The target is a DUF4283 domain-containing protein from Brassicaceae, possibly a single domain of it, and the binder is a 114-residue nanobody. All structures and binding changes here come from computation, not from the bench.

Target sequence: MNRKFSTAEKGKGIDQPVEPTRATRVRVPHFDPAELVHNHDLMLIGRITNPKIQKMWALLPFLADHWKVSSRPVCADMGHERFQYQFACEEDIQLIMANRPYHFAHWMVILQRWEPTVASPFPSQIPFWIKVHGVPSHLWSNAMLLSLASNIGHFESSEIITSSARVRVMINGLKPLIISSTLEFSTGDEVKAELVYERLEIHCSLCHMLDHDIKECPESEERQSHKYIENTQREDKC

Starting nanobody: QVQLQESGGGLVQAGGSLRLSCAASGSSIRIDAAGWYRQAPGKQREFVAISIEDFTYSAGSVKGRFTISRDNAKNTVYLQMNSLEPEDTAVYYCNVDIEDREYWGQGTQVTVSA

Modelled complex:
């Protein structure tokens, strides 16, 4: 026995001369996702940073060939500039994750463990070792490195040796890189630190995004507009 | 409306060489990326090599034997195949990206006899 709601019951009080959007809302019955989540324990999710250059059909075999793991992982293009790899064991994943960051065709690749999230910016995080230049060595402390790293991303570890201070930080690869910071010490001293990212490849030298170079930078177009105005003023001399 | 013309395939004895060509024709062509795939009978299509700007890469299964190159003035992509083995027998497909659009050749047969 099927009873359908009439059009009048659904559209009471409103005429709709324009056809509505063809979308529905579906209520999903309760289920426990624990087993489904567990099935992804050995999965890495990646995102390319430059879709004009990094072709998925070449990137996927390139990374699989590059990784010297116990068995070749199963790969898939997930669309929307994302990809996945399924591994056979945790040890292989730990090796790959420890050797980040990666690149393909000179552009960075974002790679994280799978997470049960619906957030659209996932994956976004890239770890970098960042050398801190311009800070006198008597100011090199783990507290300074922690404060600096927490300002630019998520701190993972630090290293202070006789000749250098550097910090391992998870950075949001979808936002501009921070290349300098002003450090304020409790003494009142201010020091400008230059941040040098290890294993960084092509990126915009003007805005520091990872997804284009200066030739395609929106801010570069604004500079070209200013340059044109200056050239026009030069012609007035003649 | 890009057209790809593949050539250079055929029958060759093991240890021999072949050079595949893939010429792109059409108006205002600039190849952004180019590559080669192959498909042996009963197997899935396999990546062989790619050229993107100054970057090139050949798959591990053919590394050291196959080299991709291109001549941008002629809009032509090449695959130099040396030290051919019977396992290299497949249909080879040219793939190019032009202005963010992907184009595939119709394939050329390479057969390597023992």

Numbering runs sequentially along each chain, not by an antibody scheme. The nanobody sits on target loop residues I53, K55, W57, A58 and F104 to H106, and on helical P61, F62 and D65. Its framework Y37 and F47, with CDR2 I50 and CDR3 N95, surround target W57. CDR2 also reaches target I53, F62, D65 and F104, while the nanobody's A33 and D97 meet target K55. Each variant is compared with the parent, the best design so far.

## Y57→N

In CDR2, Y57 packs against target F62 and D65 and hydrogen-bonds to D65. Against the target, Y57→N makes for a much worse predicted binder. Asparagine still touches F62 but loses D65, probably because it is too short, and the nanobody's F47 comes off target W57.

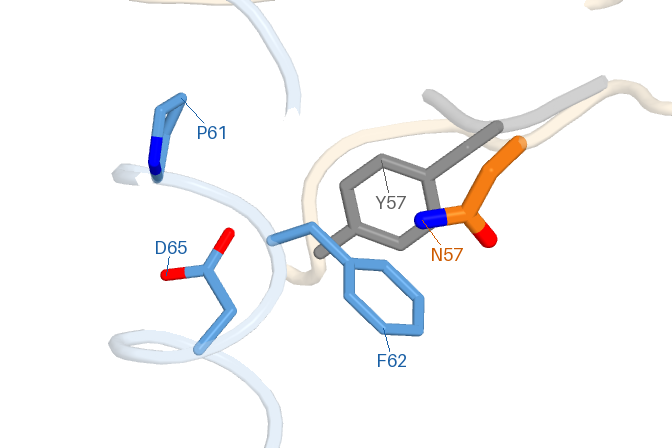
Y57→N near target P61, F62 and D65, with the old side chain gray, the new one orange and target residues blue. In every panel, a dashed line is a polar contact in that particular model; a bond that most other predictions lack is treated as absent in the text.

## I52→L

The nanobody is altered by I52→L, at a CDR2 residue lying against target I53 and F104. Its predicted grip is thereby loosened. Leucine keeps only F104, and the nanobody's I50 loses target K55. The two side chains are equally large, so the branching of isoleucine likely fits better.

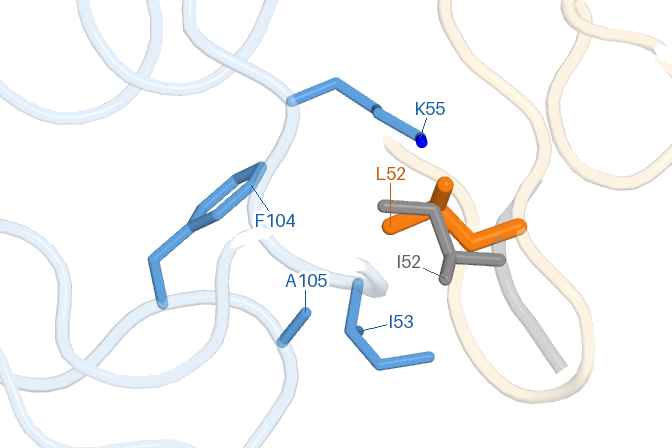
I52→L with target I53, K55, F104 and A105.

## D97→S

D97, in CDR3, packs on target K55 and forms a salt bridge with it. In terms of predicted binding, D97→S is an improvement over the parent. Serine hydrogen-bonds to the same lysine. A small neutral group may cost less to strip of water than a carboxylate does. This variant becomes the parent.

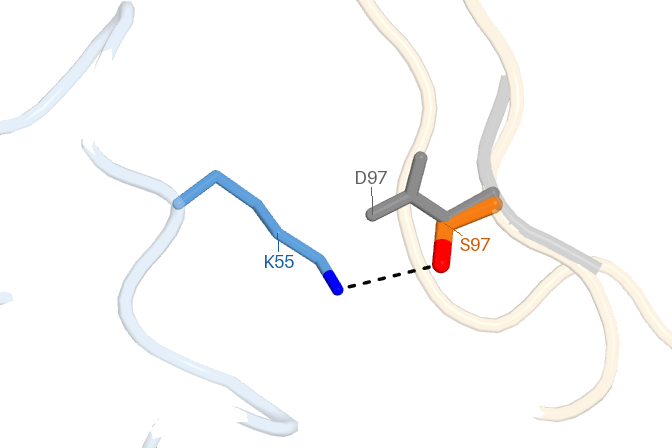
D97→S beside target K55.

## Y57→I

Y57→I puts a branched aliphatic residue in place of the tyrosine that meets target F62 and D65. It makes for a far worse binder in the model. No reliable pose emerges, so there are no contacts to read. Like asparagine, isoleucine lacks the ring and far-reaching hydroxyl, which suggests that hydrophobicity alone is insufficient here.

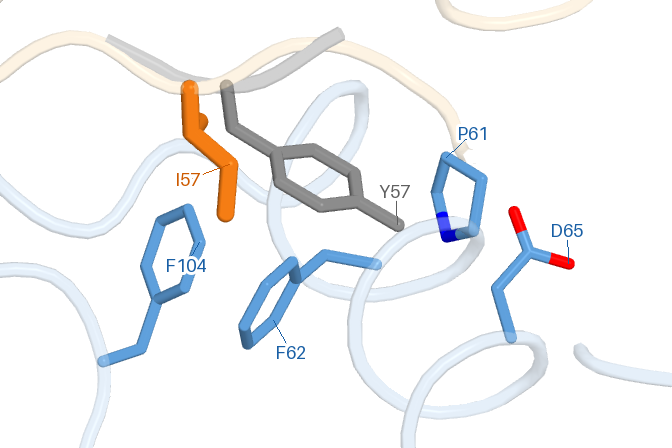
Y57→I with target P61, F62, D65 and F104.

## I98→T

CDR3 is altered by I98→T, where isoleucine has no stable contact with the target. The computed grip stays about as it was. Threonine makes no stable contact either. At target W57, the nanobody's Y37 loses its packing and hydrogen bond while its W104 moves in, perhaps an even trade. The parent stays.

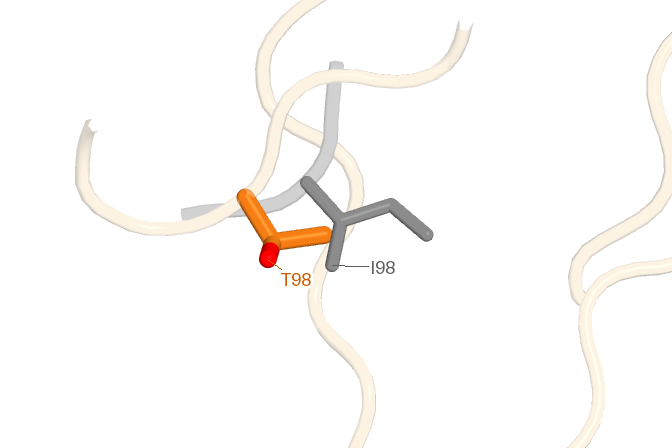
I98→T, with no target residue close enough to draw.

## F55→S

In the parent, CDR2 F55 rests on target F62, F104 and A105. For predicted binding, F55→S is a long step backward. Serine hydrogen-bonds to target H106, but the pose shifts, and the nanobody's F47 slides from target W57 and A58 toward F62 and D65. One polar contact apparently cannot replace a ring on this hydrophobic patch.

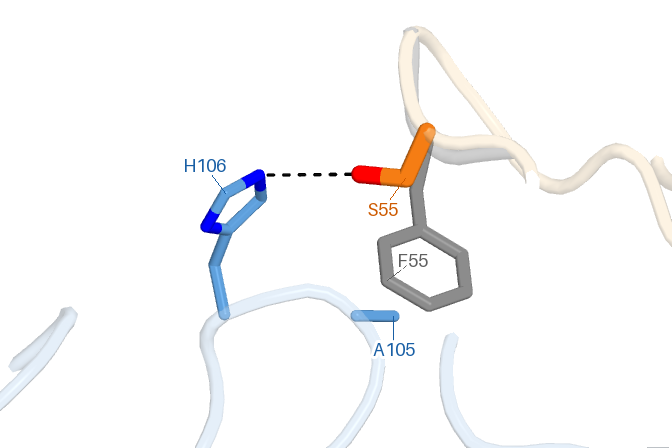
F55→S near target A105 and H106, with the parent superimposed on the variant's pose.

## E102→F

E102, in CDR3, only grazes target K55 and W57. Against the target, E102→F makes for a much worse modelled binder. Phenylalanine does pack on W57, but the nanobody shifts: its F47 leaves target W57 and A58, and its I50 leaves K55. The added ring may compete with the existing packing around the tryptophan.

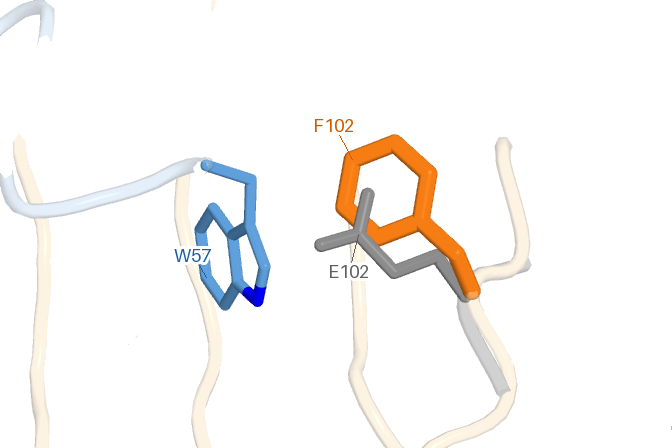
E102→F beside target W57, with the parent superimposed on the variant's pose.

## D100→E

The edit D100→E lengthens a CDR3 side chain that touches target K52. The expected grip is essentially unchanged. Glutamate adds a salt bridge to K52, and the nanobody's E102 forms another with target K55, while its Y37 loses the hydrogen bond to the target W57 backbone. Ion pairs at the rim may be worth little. The edit is not kept.

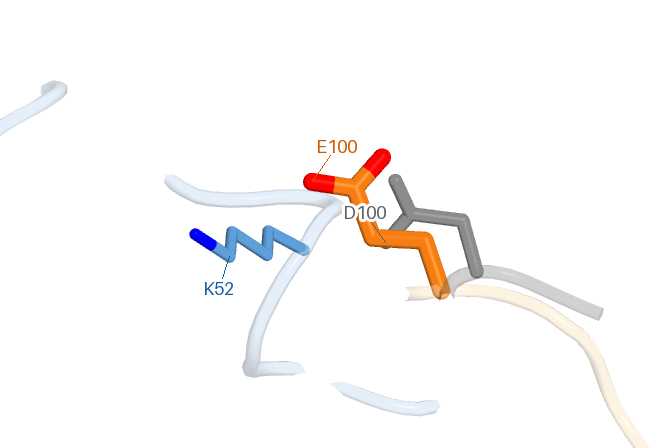
D100→E beside target K52.

## F55→Y

F55→Y adds a hydroxyl to the ring that sits on target F62, F104 and A105. In predicted binding, it falls far behind the parent. Tyrosine keeps F104 and A105 but exchanges F62 for H106, and the nanobody's N95 gains a hydrogen bond to target W57. The contacts hardly explain so large a drop. Taken with serine, it suggests that this site prefers a wholly nonpolar ring.

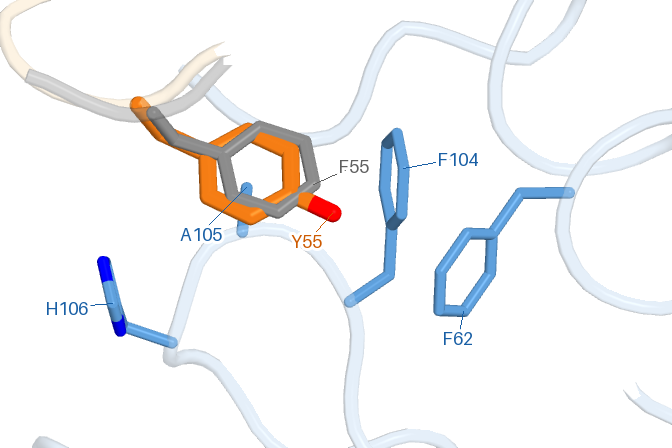
F55→Y with target F62, F104, A105 and H106.

## S97→G

The parent's S97 hydrogen-bonds to target K55. S97→G makes for a far worse predicted binder. Glycine only brushes target W57, the pose moves, and both framework Y37 and F47 lose their packing on that tryptophan. Aspartate and serine each engage K55, whereas glycine cannot offer a side chain and may also leave CDR3 too flexible.

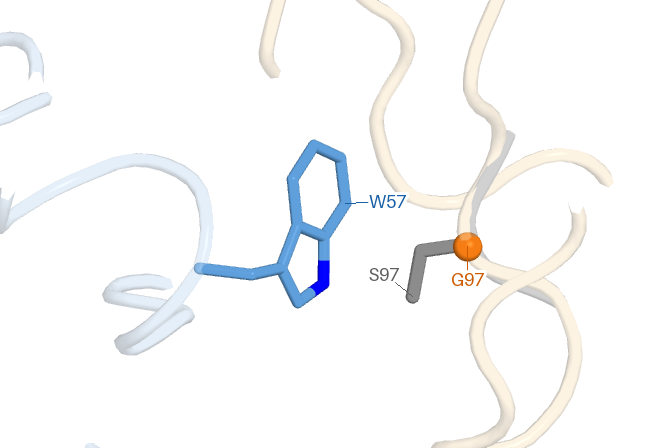
S97→G near target W57, with the parent superimposed on the variant's pose.

## D100→T

The nanobody is altered by D100→T, which removes the charge next to target K52. Its modelled grip remains about the same. Threonine has no lasting target contact. As with glutamate, the nanobody's E102 pairs with target K55 and its Y37 loses the backbone hydrogen bond. Contact with K52 therefore seems optional, and the parent keeps D100.

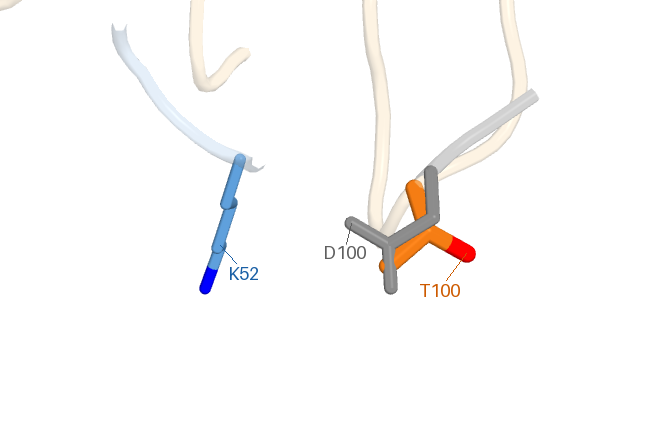
D100→T near target K52.

## I50→L

I50, in CDR2, lies across target K55, W57 and A58. In terms of predicted binding, I50→L is a large step back from the parent. Leucine keeps A58 but trades the other two for target F104. The pose shifts, pulling the nanobody's F47 off W57 and A58 and breaking the hydrogen bond from its S97 to K55. Side-chain shape probably sets how the nanobody seats here.

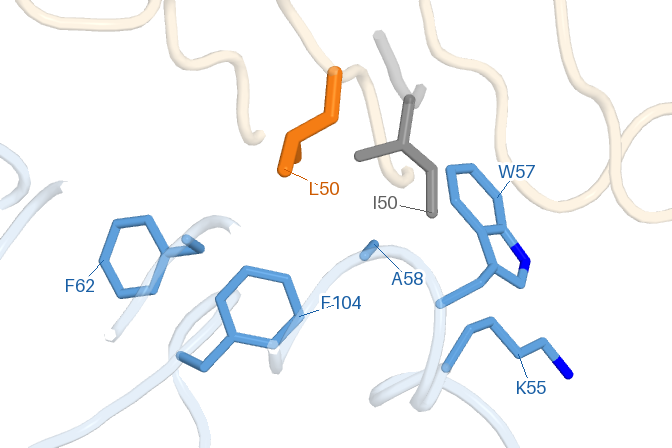
I50→L with target K55, W57, A58, F62 and F104.

## N95→L

At the base of CDR3, N95 packs on target W57. Against the target, N95→L makes for a better computed binder. Leucine packs on the same tryptophan, and a nonpolar side chain plausibly suits the indole ring better than an amide. The nanobody's I52 and D100 gain contacts with target K55 and its E53 with target I53, while its I52 leaves F104 and its F55 leaves F62. This variant is the new parent.

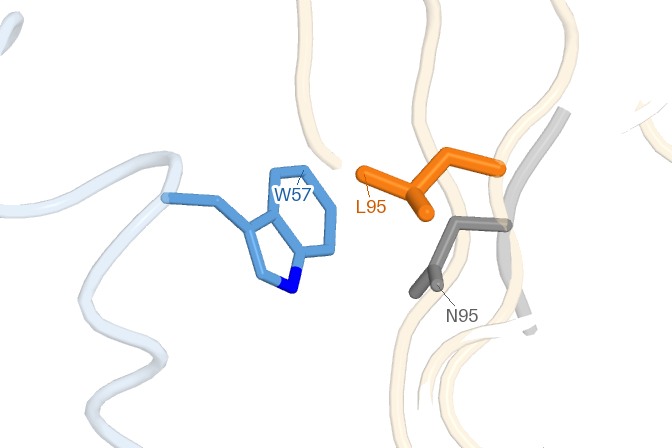
N95→L beside target W57.

## R30→S

CDR1 is altered by R30→S, where arginine makes no consistent contact with the target. The predicted grip is left much as it was. Serine also stays clear and no other contact changes, as one would expect away from the interface. The parent retains R30.

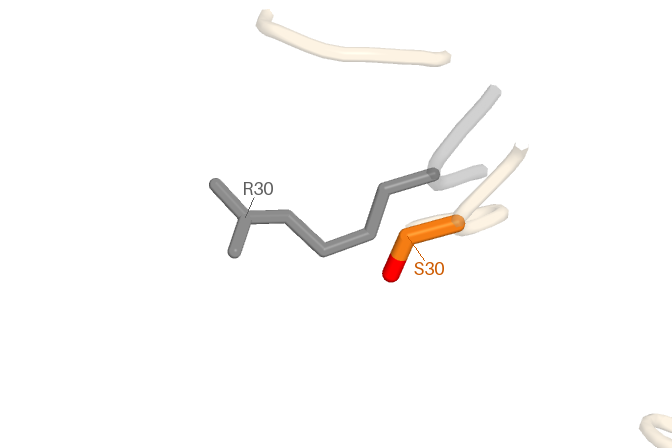
R30→S, with no target residue within drawing range.

## I31→N

I31, also in CDR1, has no stable target contact. In terms of predicted binding, I31→N is an improvement over the parent. Asparagine has no stable contact either. The nanobody's S97 switches its hydrogen bond from target K55 to W57, its E102 loses one to W57, and its I52 leaves K55. These changes do not explain the gain, which may be an indirect effect of loop shape. The edit is carried forward.

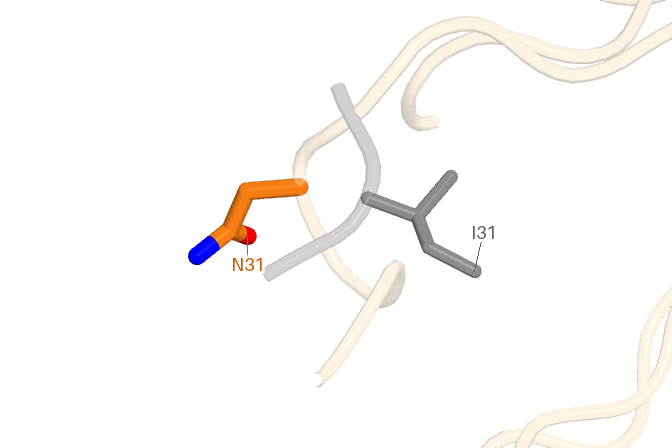
I31→N, with the parent superimposed on the variant's pose and no target residue close enough to draw.

## The resulting design

The best design overall is I31→N/N95→L/D97→S. It is predicted to bind far better than the start, and its interface is modelled with confidence.

Final nanobody: QVQLQESGGGLVQAGGSLRLSCAASGSSIRNDAAGWYRQAPGKQREFVAISIEDFTYSAGSVKGRFTISRDNAKNTVYLQMNSLEPEDTAVYYCLVSIEDREYWGQGTQVTVSA

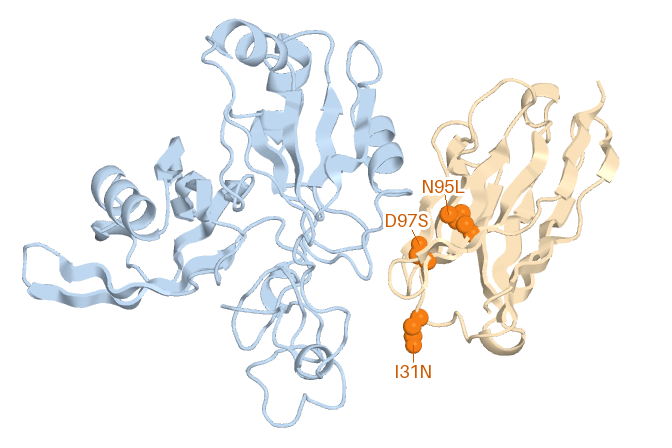
The whole final complex, with the target pale blue, the nanobody pale orange and side chains that differ from the start as orange spheres.

## What this target wants

The predictions favor a close, largely nonpolar fit around target W57, supplied by the nanobody's Y37, F47, I50 and L95. The framework aromatics were never edited, but F47 leaves W57 and A58 in every variant with a shifted pose, and all of those are predicted to bind much worse.

In CDR2, the predictions favor isoleucine at 50 and 52, phenylalanine at 55 against target F104 and A105, and tyrosine at 57 to cover target F62 and hydrogen-bond to D65. In CDR3, position 97 does best with a small, neutral hydrogen-bonding side chain near target K55 and W57. Asparagine is favored over isoleucine at 31 for unclear reasons, while positions 30, 98 and 100 tolerate the edits tried.

The edits to avoid, by the same predictions, are leucine at 50 or 52, a hydroxyl-bearing residue at 55, loss of the ring at 57, glycine at 97 and phenylalanine at 102. Extra salt bridges to target K52 and K55 bring no predicted gain in themselves.